Biochemist: The target is a retrotransposon protein from Striga, possibly a single domain of it: MRIEVKNGKSIRIWDKHWIPDFVGQEVQLLPGVERGIHWVSDLLQGDGRGWDEDKVRATFTTEFCNSVLSIKSLKPDQEDFWIWSLDRKGSLKPIDIVIKLKG

The starting binder is a nanobody, numbered sequentially along its chain: EVQLVESGGGLVQPGGSLRLSCAASGGTISTSFMGWFRQAPGKEREFVAAIRVSRGSTAYADSVKGRFTISADNSKNTAYLQMNSLKPEDTAVYYCAKADYDSDDDWGQGTLVTVSS

Predicted starting complex, target first:
Amino acid sequence: MRIEVKNGKSIRIWDKHWIPDFVGQEVQLLPGVERGIHWVSDLLQGDGRGWDEDKVRATFTTEFCNSVLSIKSLKPDQEDFWIWSLDRKGSLKPIDIVIKLKG
Amino acid sequence: EVQLVESGGGLVQPGGSLRLSCAASGGTISTSFMGWFRQAPGKEREFVAAIRVSRGSTAYADSVKGRFTISADNSKNTAYLQMNSLKPEDTAVYYCAKADYDSDDDWGQGTLVTVSS
């Protein structure tokens, strides 16, 4: 299970499921992380279409930053959601199941 | 080791109803995603419904929306699929699945549902 980031407004920065490469792992935050950075949306540019790279690099260790900055799914007009990715038995294509984040 | 046991399948006429159960042992469902999948003969396994048990969020395949309802009962460690207005094309083996954040998905053995006059 992983979270697909869209507007980033429903995802805490320390959530274990939104950073590719590190799904299920403890998120490593740098010491002195700025007050008011709680949500993934706090790490976005003002239009919500790209990362504020300086904020990202000030928030996470280098390996986590590289994975965060590689996320290309950002869309300010869409909600974040869970994806359950499954291989269909006897199929060449995985199945992605979209489940809304609630609360 | 997590084990999932489906029950409640059977033969039913078109327009009828069935309720499937998926009892989990060896792990709690309360922090898990639970899902139902189905496979008709000669077809690929397809998604039917899923629930995020902790939050109650659900997702359904378009073909079952409005007819099927997924639910979970933490006290019984069991997920359910209420199937109403059944059609012949709903005929399949129905599989329960459980996903956690940190582990491979778990699957049940399946329960057969046949919708025929």

Structural biologist: Every structure and binding outcome here is computed, and none is measured.

Biochemist: Is Y to F at position 101, in the binder's CDR3, likely to harm binding?

Structural biologist: No, it is likely neutral. The starting design has no reliable pose. F101 is modelled against target M1, H17 and W82, but dropping the hydroxyl brings no clear gain. The starting design remains our template.

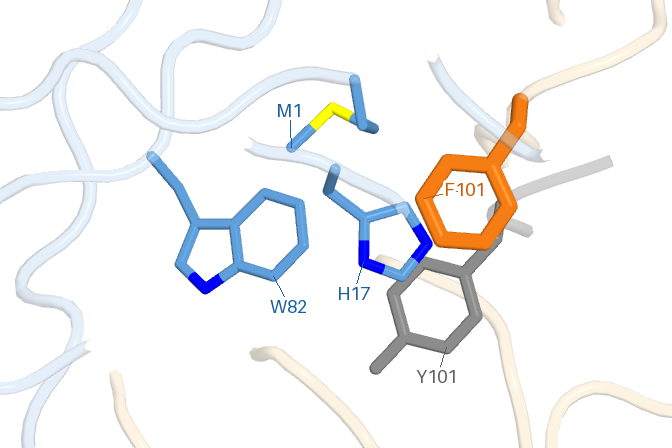
Binder Y to F at 101 near target M1, H17 and W82, with the old side chain gray, the new orange and target residues blue. Here and below, any dashes link polar atoms that lie close in one sampled model; the description keeps to bonds found in a majority of the models.

Biochemist: Up, down or flat: what does S to D at 57, in CDR2, do to predicted binding?

Structural biologist: Flat. The added negative charge leaves the pose uncertain.

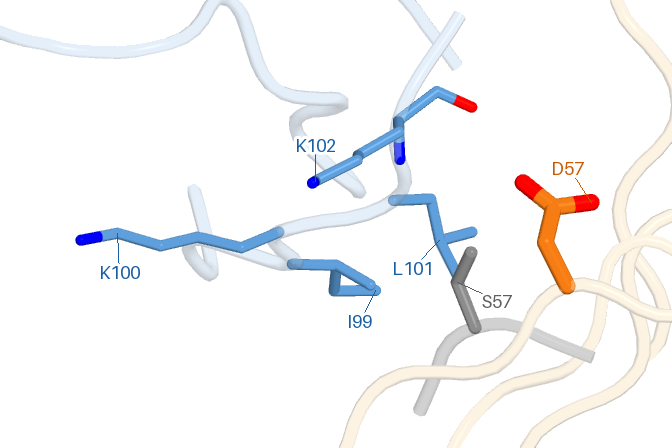
S to D at 57, with target I99 to K102.

Biochemist: Does F to S at 33, in CDR1, plus S to Y at 57 hurt?

Structural biologist: Yes, it hurts predicted binding. One loop loses a ring and another gains one, but with no dependable pose, contacts cannot explain the drop.

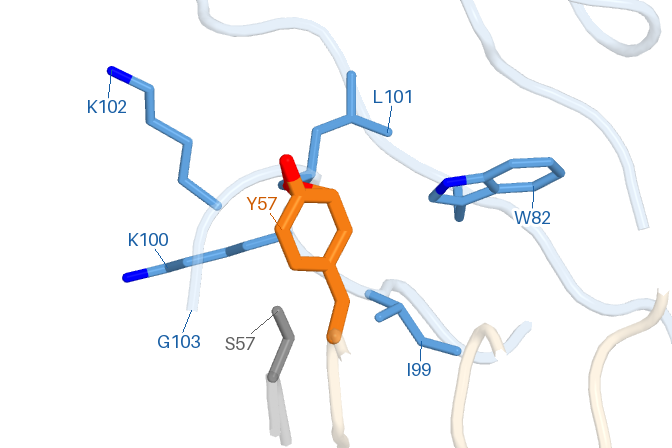
S to Y at 57, with target W82 and I99 to G103.

Biochemist: Is R to W at 55, in CDR2, with D to M at 105, in CDR3, favourable?

Structural biologist: No, it is predicted to be unfavourable. Two charged side chains turn hydrophobic, and the binder still finds no settled position.

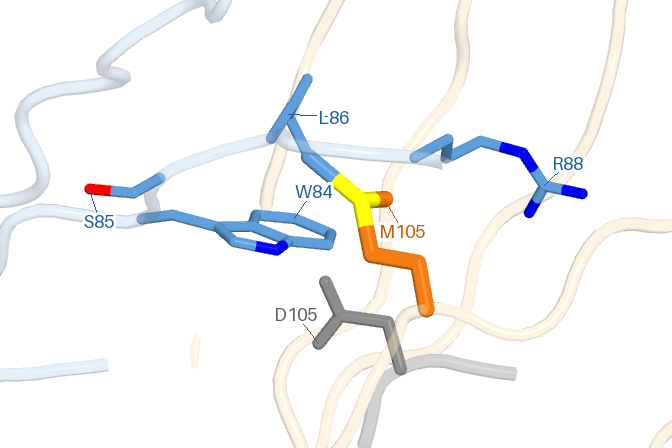
D to M at 105, with target W84, S85, L86 and R88.

Biochemist: If the template acquires F to Q at 33 and Y to L at 101, which way does binding move?

Structural biologist: Downward, most likely. Two aromatic rings go at once and the pose stays unresolved, so I cannot blame either alone.

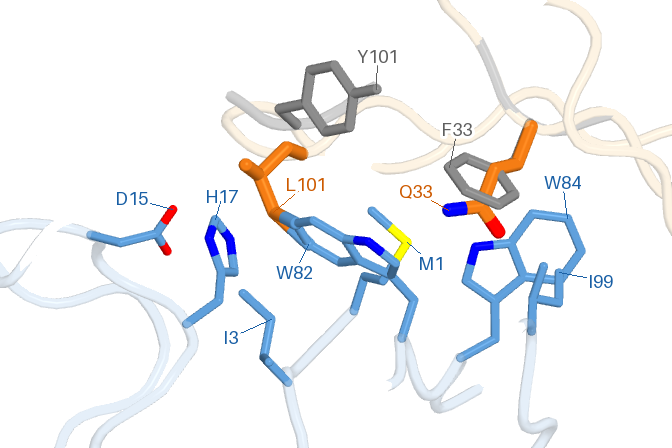
Y to L at 101 and F to Q at 33, with the old binder laid onto the new pose near target M1, H17, W82 and W84.

Biochemist: Does the variant with D to E at 105 bind less well than the template?

Structural biologist: No, about as well in the prediction. The acid reaches one carbon further, but no trustworthy interface appears.

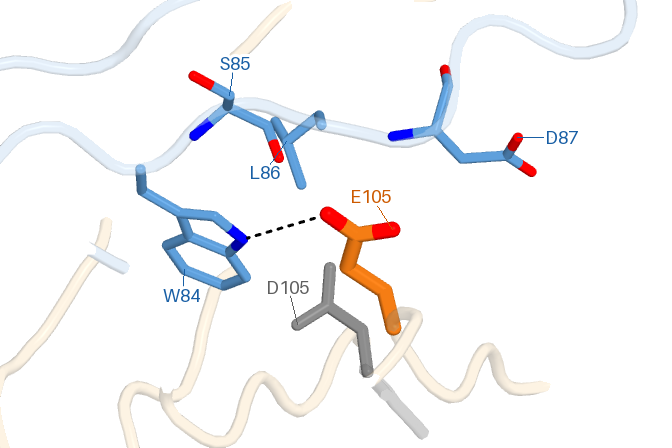
D to E at 105, with target W84 to D87.

Biochemist: Is G to Y at 35, in CDR1, with R to L at 52, in CDR2, likely to be harmful?

Structural biologist: Yes, likely harmful. A large ring in place of glycine could crowd its neighbours, though no reliable pose supports that guess.

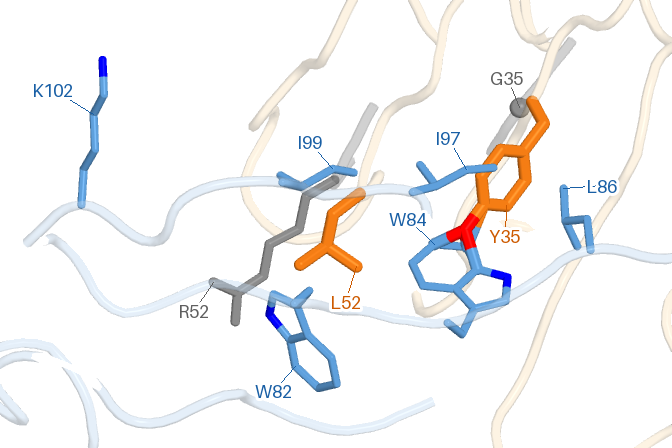
R to L at 52 and G to Y at 35, with target W82, W84, I97 and I99.

Biochemist: Up, down or flat for A to Y at 50 and R to W at 52, both in CDR2?

Structural biologist: Flat, by prediction. Binder Y50 lies against target I97 and I99, and binder W52 against target W82 and I99. Rings suit that hydrophobic surface, yet these bring no clear benefit.

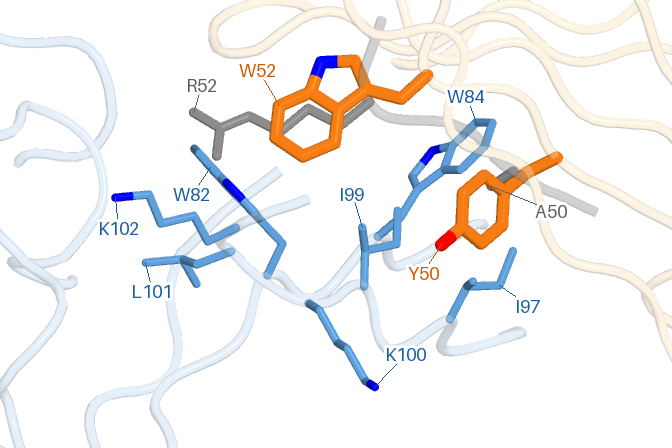
A to Y at 50 and R to W at 52, with target W82, I97 and I99.

Biochemist: Does R to Q at 55 hurt?

Structural biologist: No, predicted binding is essentially unchanged. Removing the charge leaves the pose in doubt, and the template is still the starting design.

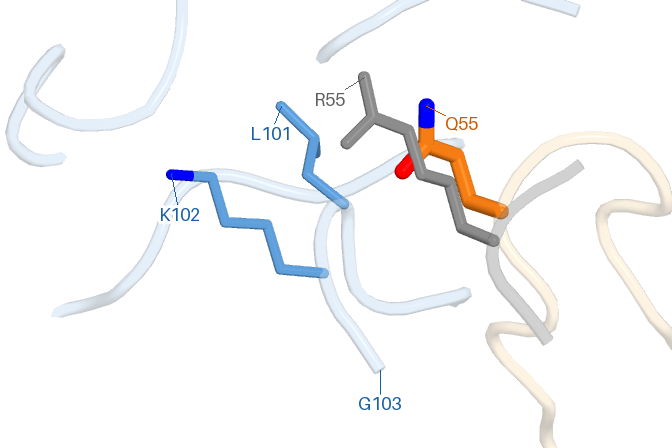
R to Q at 55, with target L101, K102 and G103.

Biochemist: Is S to R at 57 with Y to P at 101 a favourable change?

Structural biologist: Yes, it is predicted to be favourable, and a credible pose emerges. Binder R57 forms a salt bridge with target E79 and rests on target K102. Binder P101 sits against the rings of target H17 and W82, and may also stiffen CDR3. Either could be responsible. This variant becomes the template.

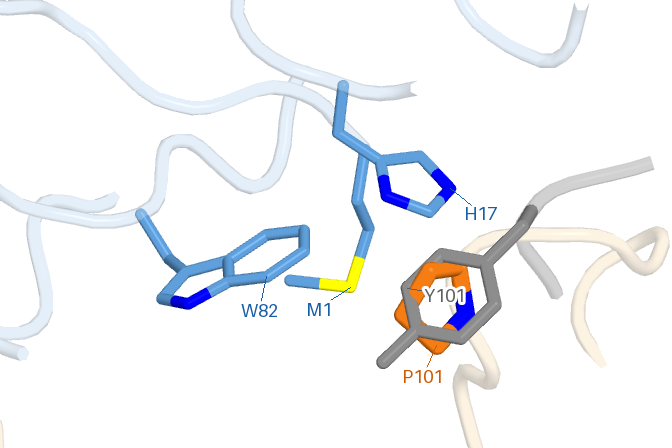
Y to P at 101, with target M1, H17 and W82.

Biochemist: Suppose it acquires A to K at 99, in CDR3, and D to E at 105. Where does binding go?

Structural biologist: Upward, most likely. Binder K99 touches target M1 and W84, as alanine does. Binder E105 keeps the aspartate's packing and hydrogen bond with target W84 and also reaches target L86.

Elsewhere, binder P101 gains a backbone-to-backbone hydrogen bond with target M1, and binder R57 meets target K100. Binder F33 trades target L101 for I99, which binder F37 and F47 leave. The longer side chains may seat the binder better, but their effects cannot be separated. Both carry forward.

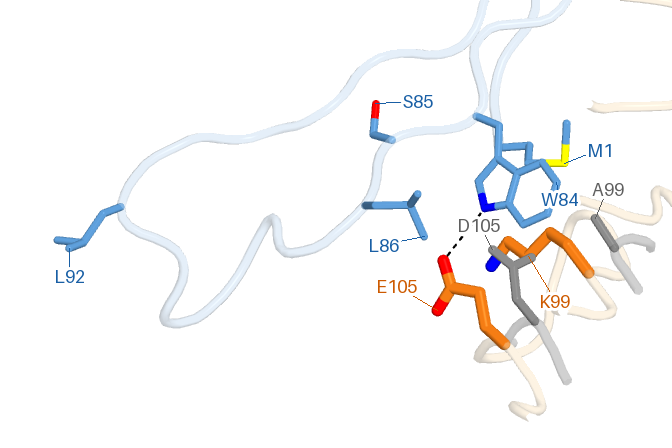
D to E at 105 and A to K at 99, with target M1, W84 and L86.

Biochemist: With F to E at 33 and R to L at 55, does the variant bind less well than the template?

Structural biologist: Yes, far less well in the prediction, and the reliable pose is lost. Binder F33 nestles among target M1, W82, W84 and I99, whereas binder R55 only grazes target L101 and G103. I suspect the charge placed in that hydrophobic patch, though the pair does not prove it.

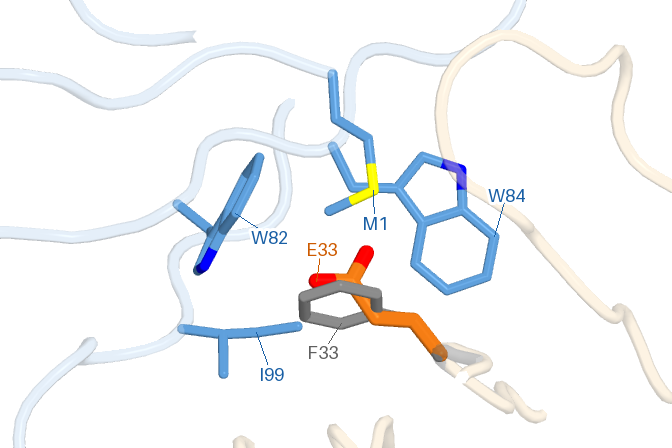
F to E at 33, with the variant laid onto the earlier design's pose near target M1, W82, W84 and I99.

Biochemist: Is R to S at both 55 and 57 likely to be harmful?

Structural biologist: No, likely beneficial. Binder position 55 still just brushes target L101 and G103. Position 57, serine again, gives up the salt bridge to target E79 and its packing. It keeps a hydrogen bond to the backbone of target K102 and adds bonds to those of K100 and G103. Small polar residues may fit this lysine-rich tail better than arginines. This is the new template.

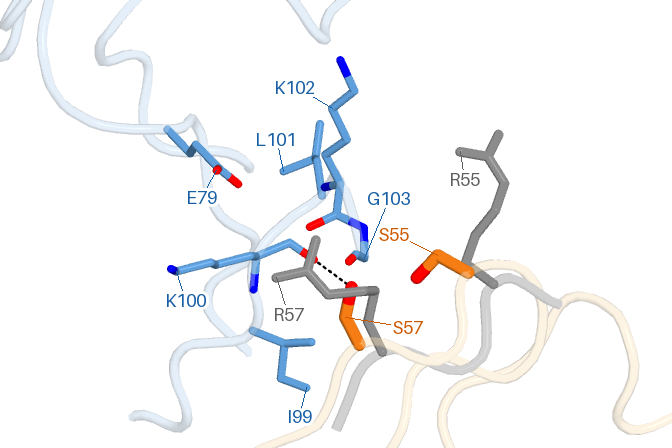
R to S at 55 and 57, with target E79 and K100 to G103.

Biochemist: Up, down or flat for F to L at 33?

Structural biologist: Sharply down, the prediction says. Binder L33 still touches target M1, W84 and I99 but misses W82. Binder A50 also loses target W84, and binder S57 loses its bond to target K100. As a lone mutation, it suggests that hydrophobicity is insufficient here and the broad ring matters.

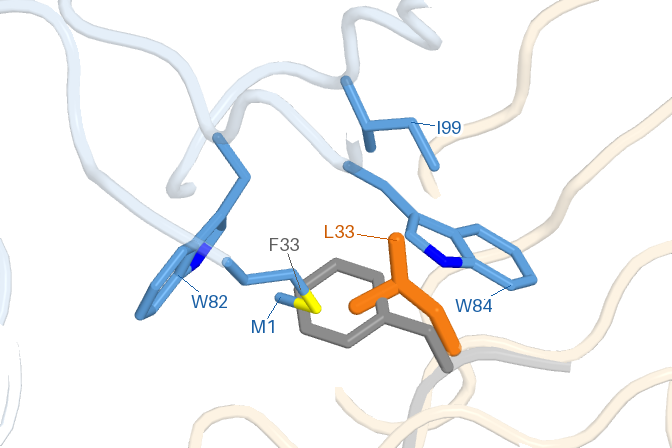
F to L at 33, with target M1, W82, W84 and I99.

Biochemist: Does K to M at 99 hurt?

Structural biologist: Yes, it hurts predicted binding badly. Binder M99 keeps target W84 but loses target M1. The backbone bond from binder P101 to target M1 goes too, and binder F33 and A50 come off target W84. Methionine is about as long as lysine, so the charged tip may matter, although no contact shows why.

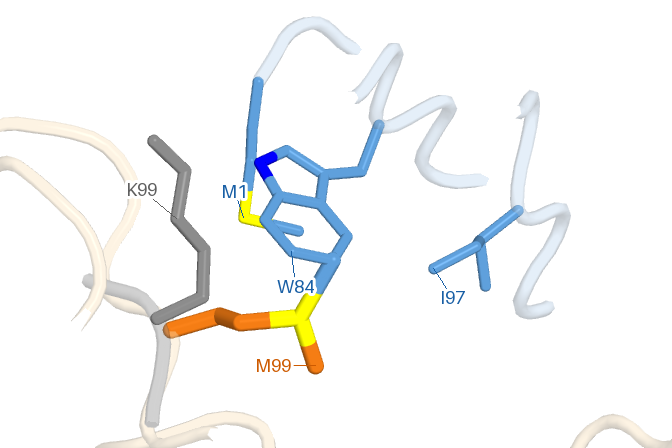
K to M at 99, with target M1, W84 and I97.

Biochemist: Is F to T at 33 with E to G at 105 favourable?

Structural biologist: No, it is predicted to be strongly unfavourable, and no dependable pose survives. Threonine lacks the ring that fills the hydrophobic patch, and glycine has no side chain to bond with target W84 or reach L86. Both losses may contribute.

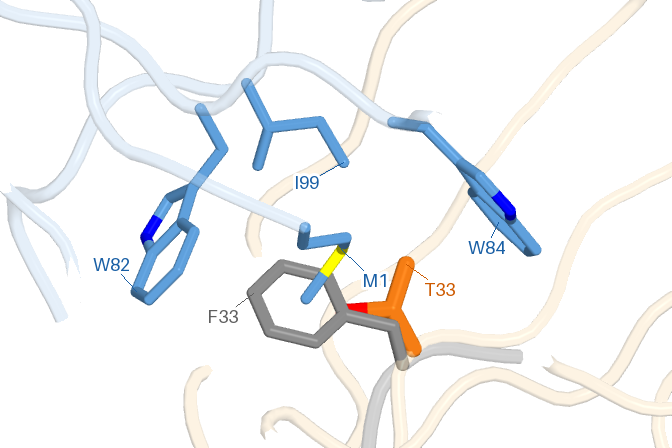
F to T at 33, with target M1, W82, W84 and I99.

Biochemist: If the template acquires R to L at 52, which way does binding move?

Structural biologist: Upward, most likely. Binder R52 lies against target W82 and hydrogen-bonds to the backbone of target L101. Leucine only lightly touches target W82, I99, K100 and L101, while binder S55 takes over that backbone bond. Shedding a bulky charge may let CDR2 settle. The earlier drop with this mutation involves a different template and tyrosine at 35, so context seems to matter. We keep the leucine.

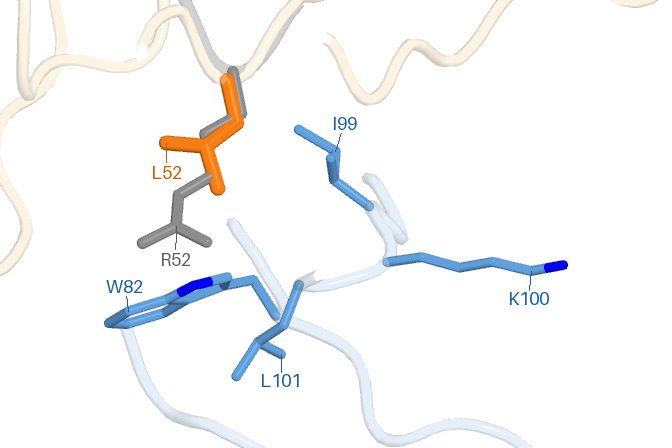
R to L at 52, with target W82, I99, K100 and L101.

Biochemist: Which design is best overall?

Structural biologist: That one, with a confident interface and far better predicted binding than the start. It carries L52, S55, K99, P101 and E105: EVQLVESGGGLVQPGGSLRLSCAASGGTISTSFMGWFRQAPGKEREFVAAILVSSGSTAYADSVKGRFTISADNSKNTAYLQMNSLKPEDTAVYYCAKKDPDSDEDWGQGTLVTVSS

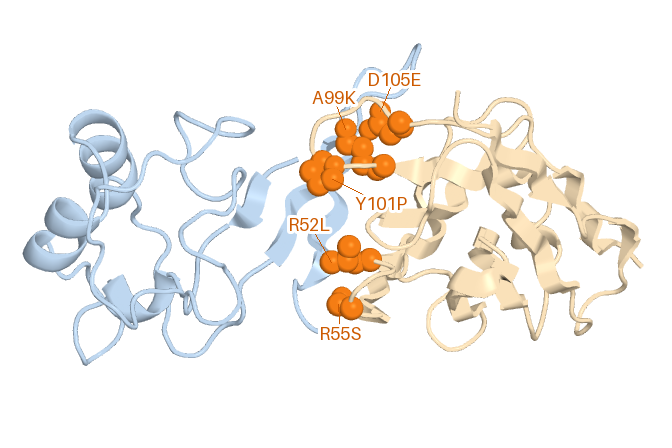
The final complex, target pale blue and binder pale orange, with side chains that differ from the start as orange spheres.

Biochemist: So what does this target want from a binder?

Structural biologist: The predictions favour covering target M1, W82, W84 and I99 with an aromatic ring, binder F33. Binder F37, F47 and A50 extend that packing across target W84, L86 and I97, while binder E44 forms a salt bridge with target R88 and binder R45 lies against it.

In CDR3, they favour lysine at 99 against target M1 and W84, proline at 101 against target H17 and W82, and glutamate at 105 bonding to target W84. Binder D102 adds a hydrogen bond to target H17. In CDR2, they favour leucine at 52, with serines at 55 and 57 bonding to the backbone of target L101 and K100.

Avoid smaller or polar replacements for binder F33, methionine at 99, and crowding CDR2 with arginines, even when one offers a salt bridge.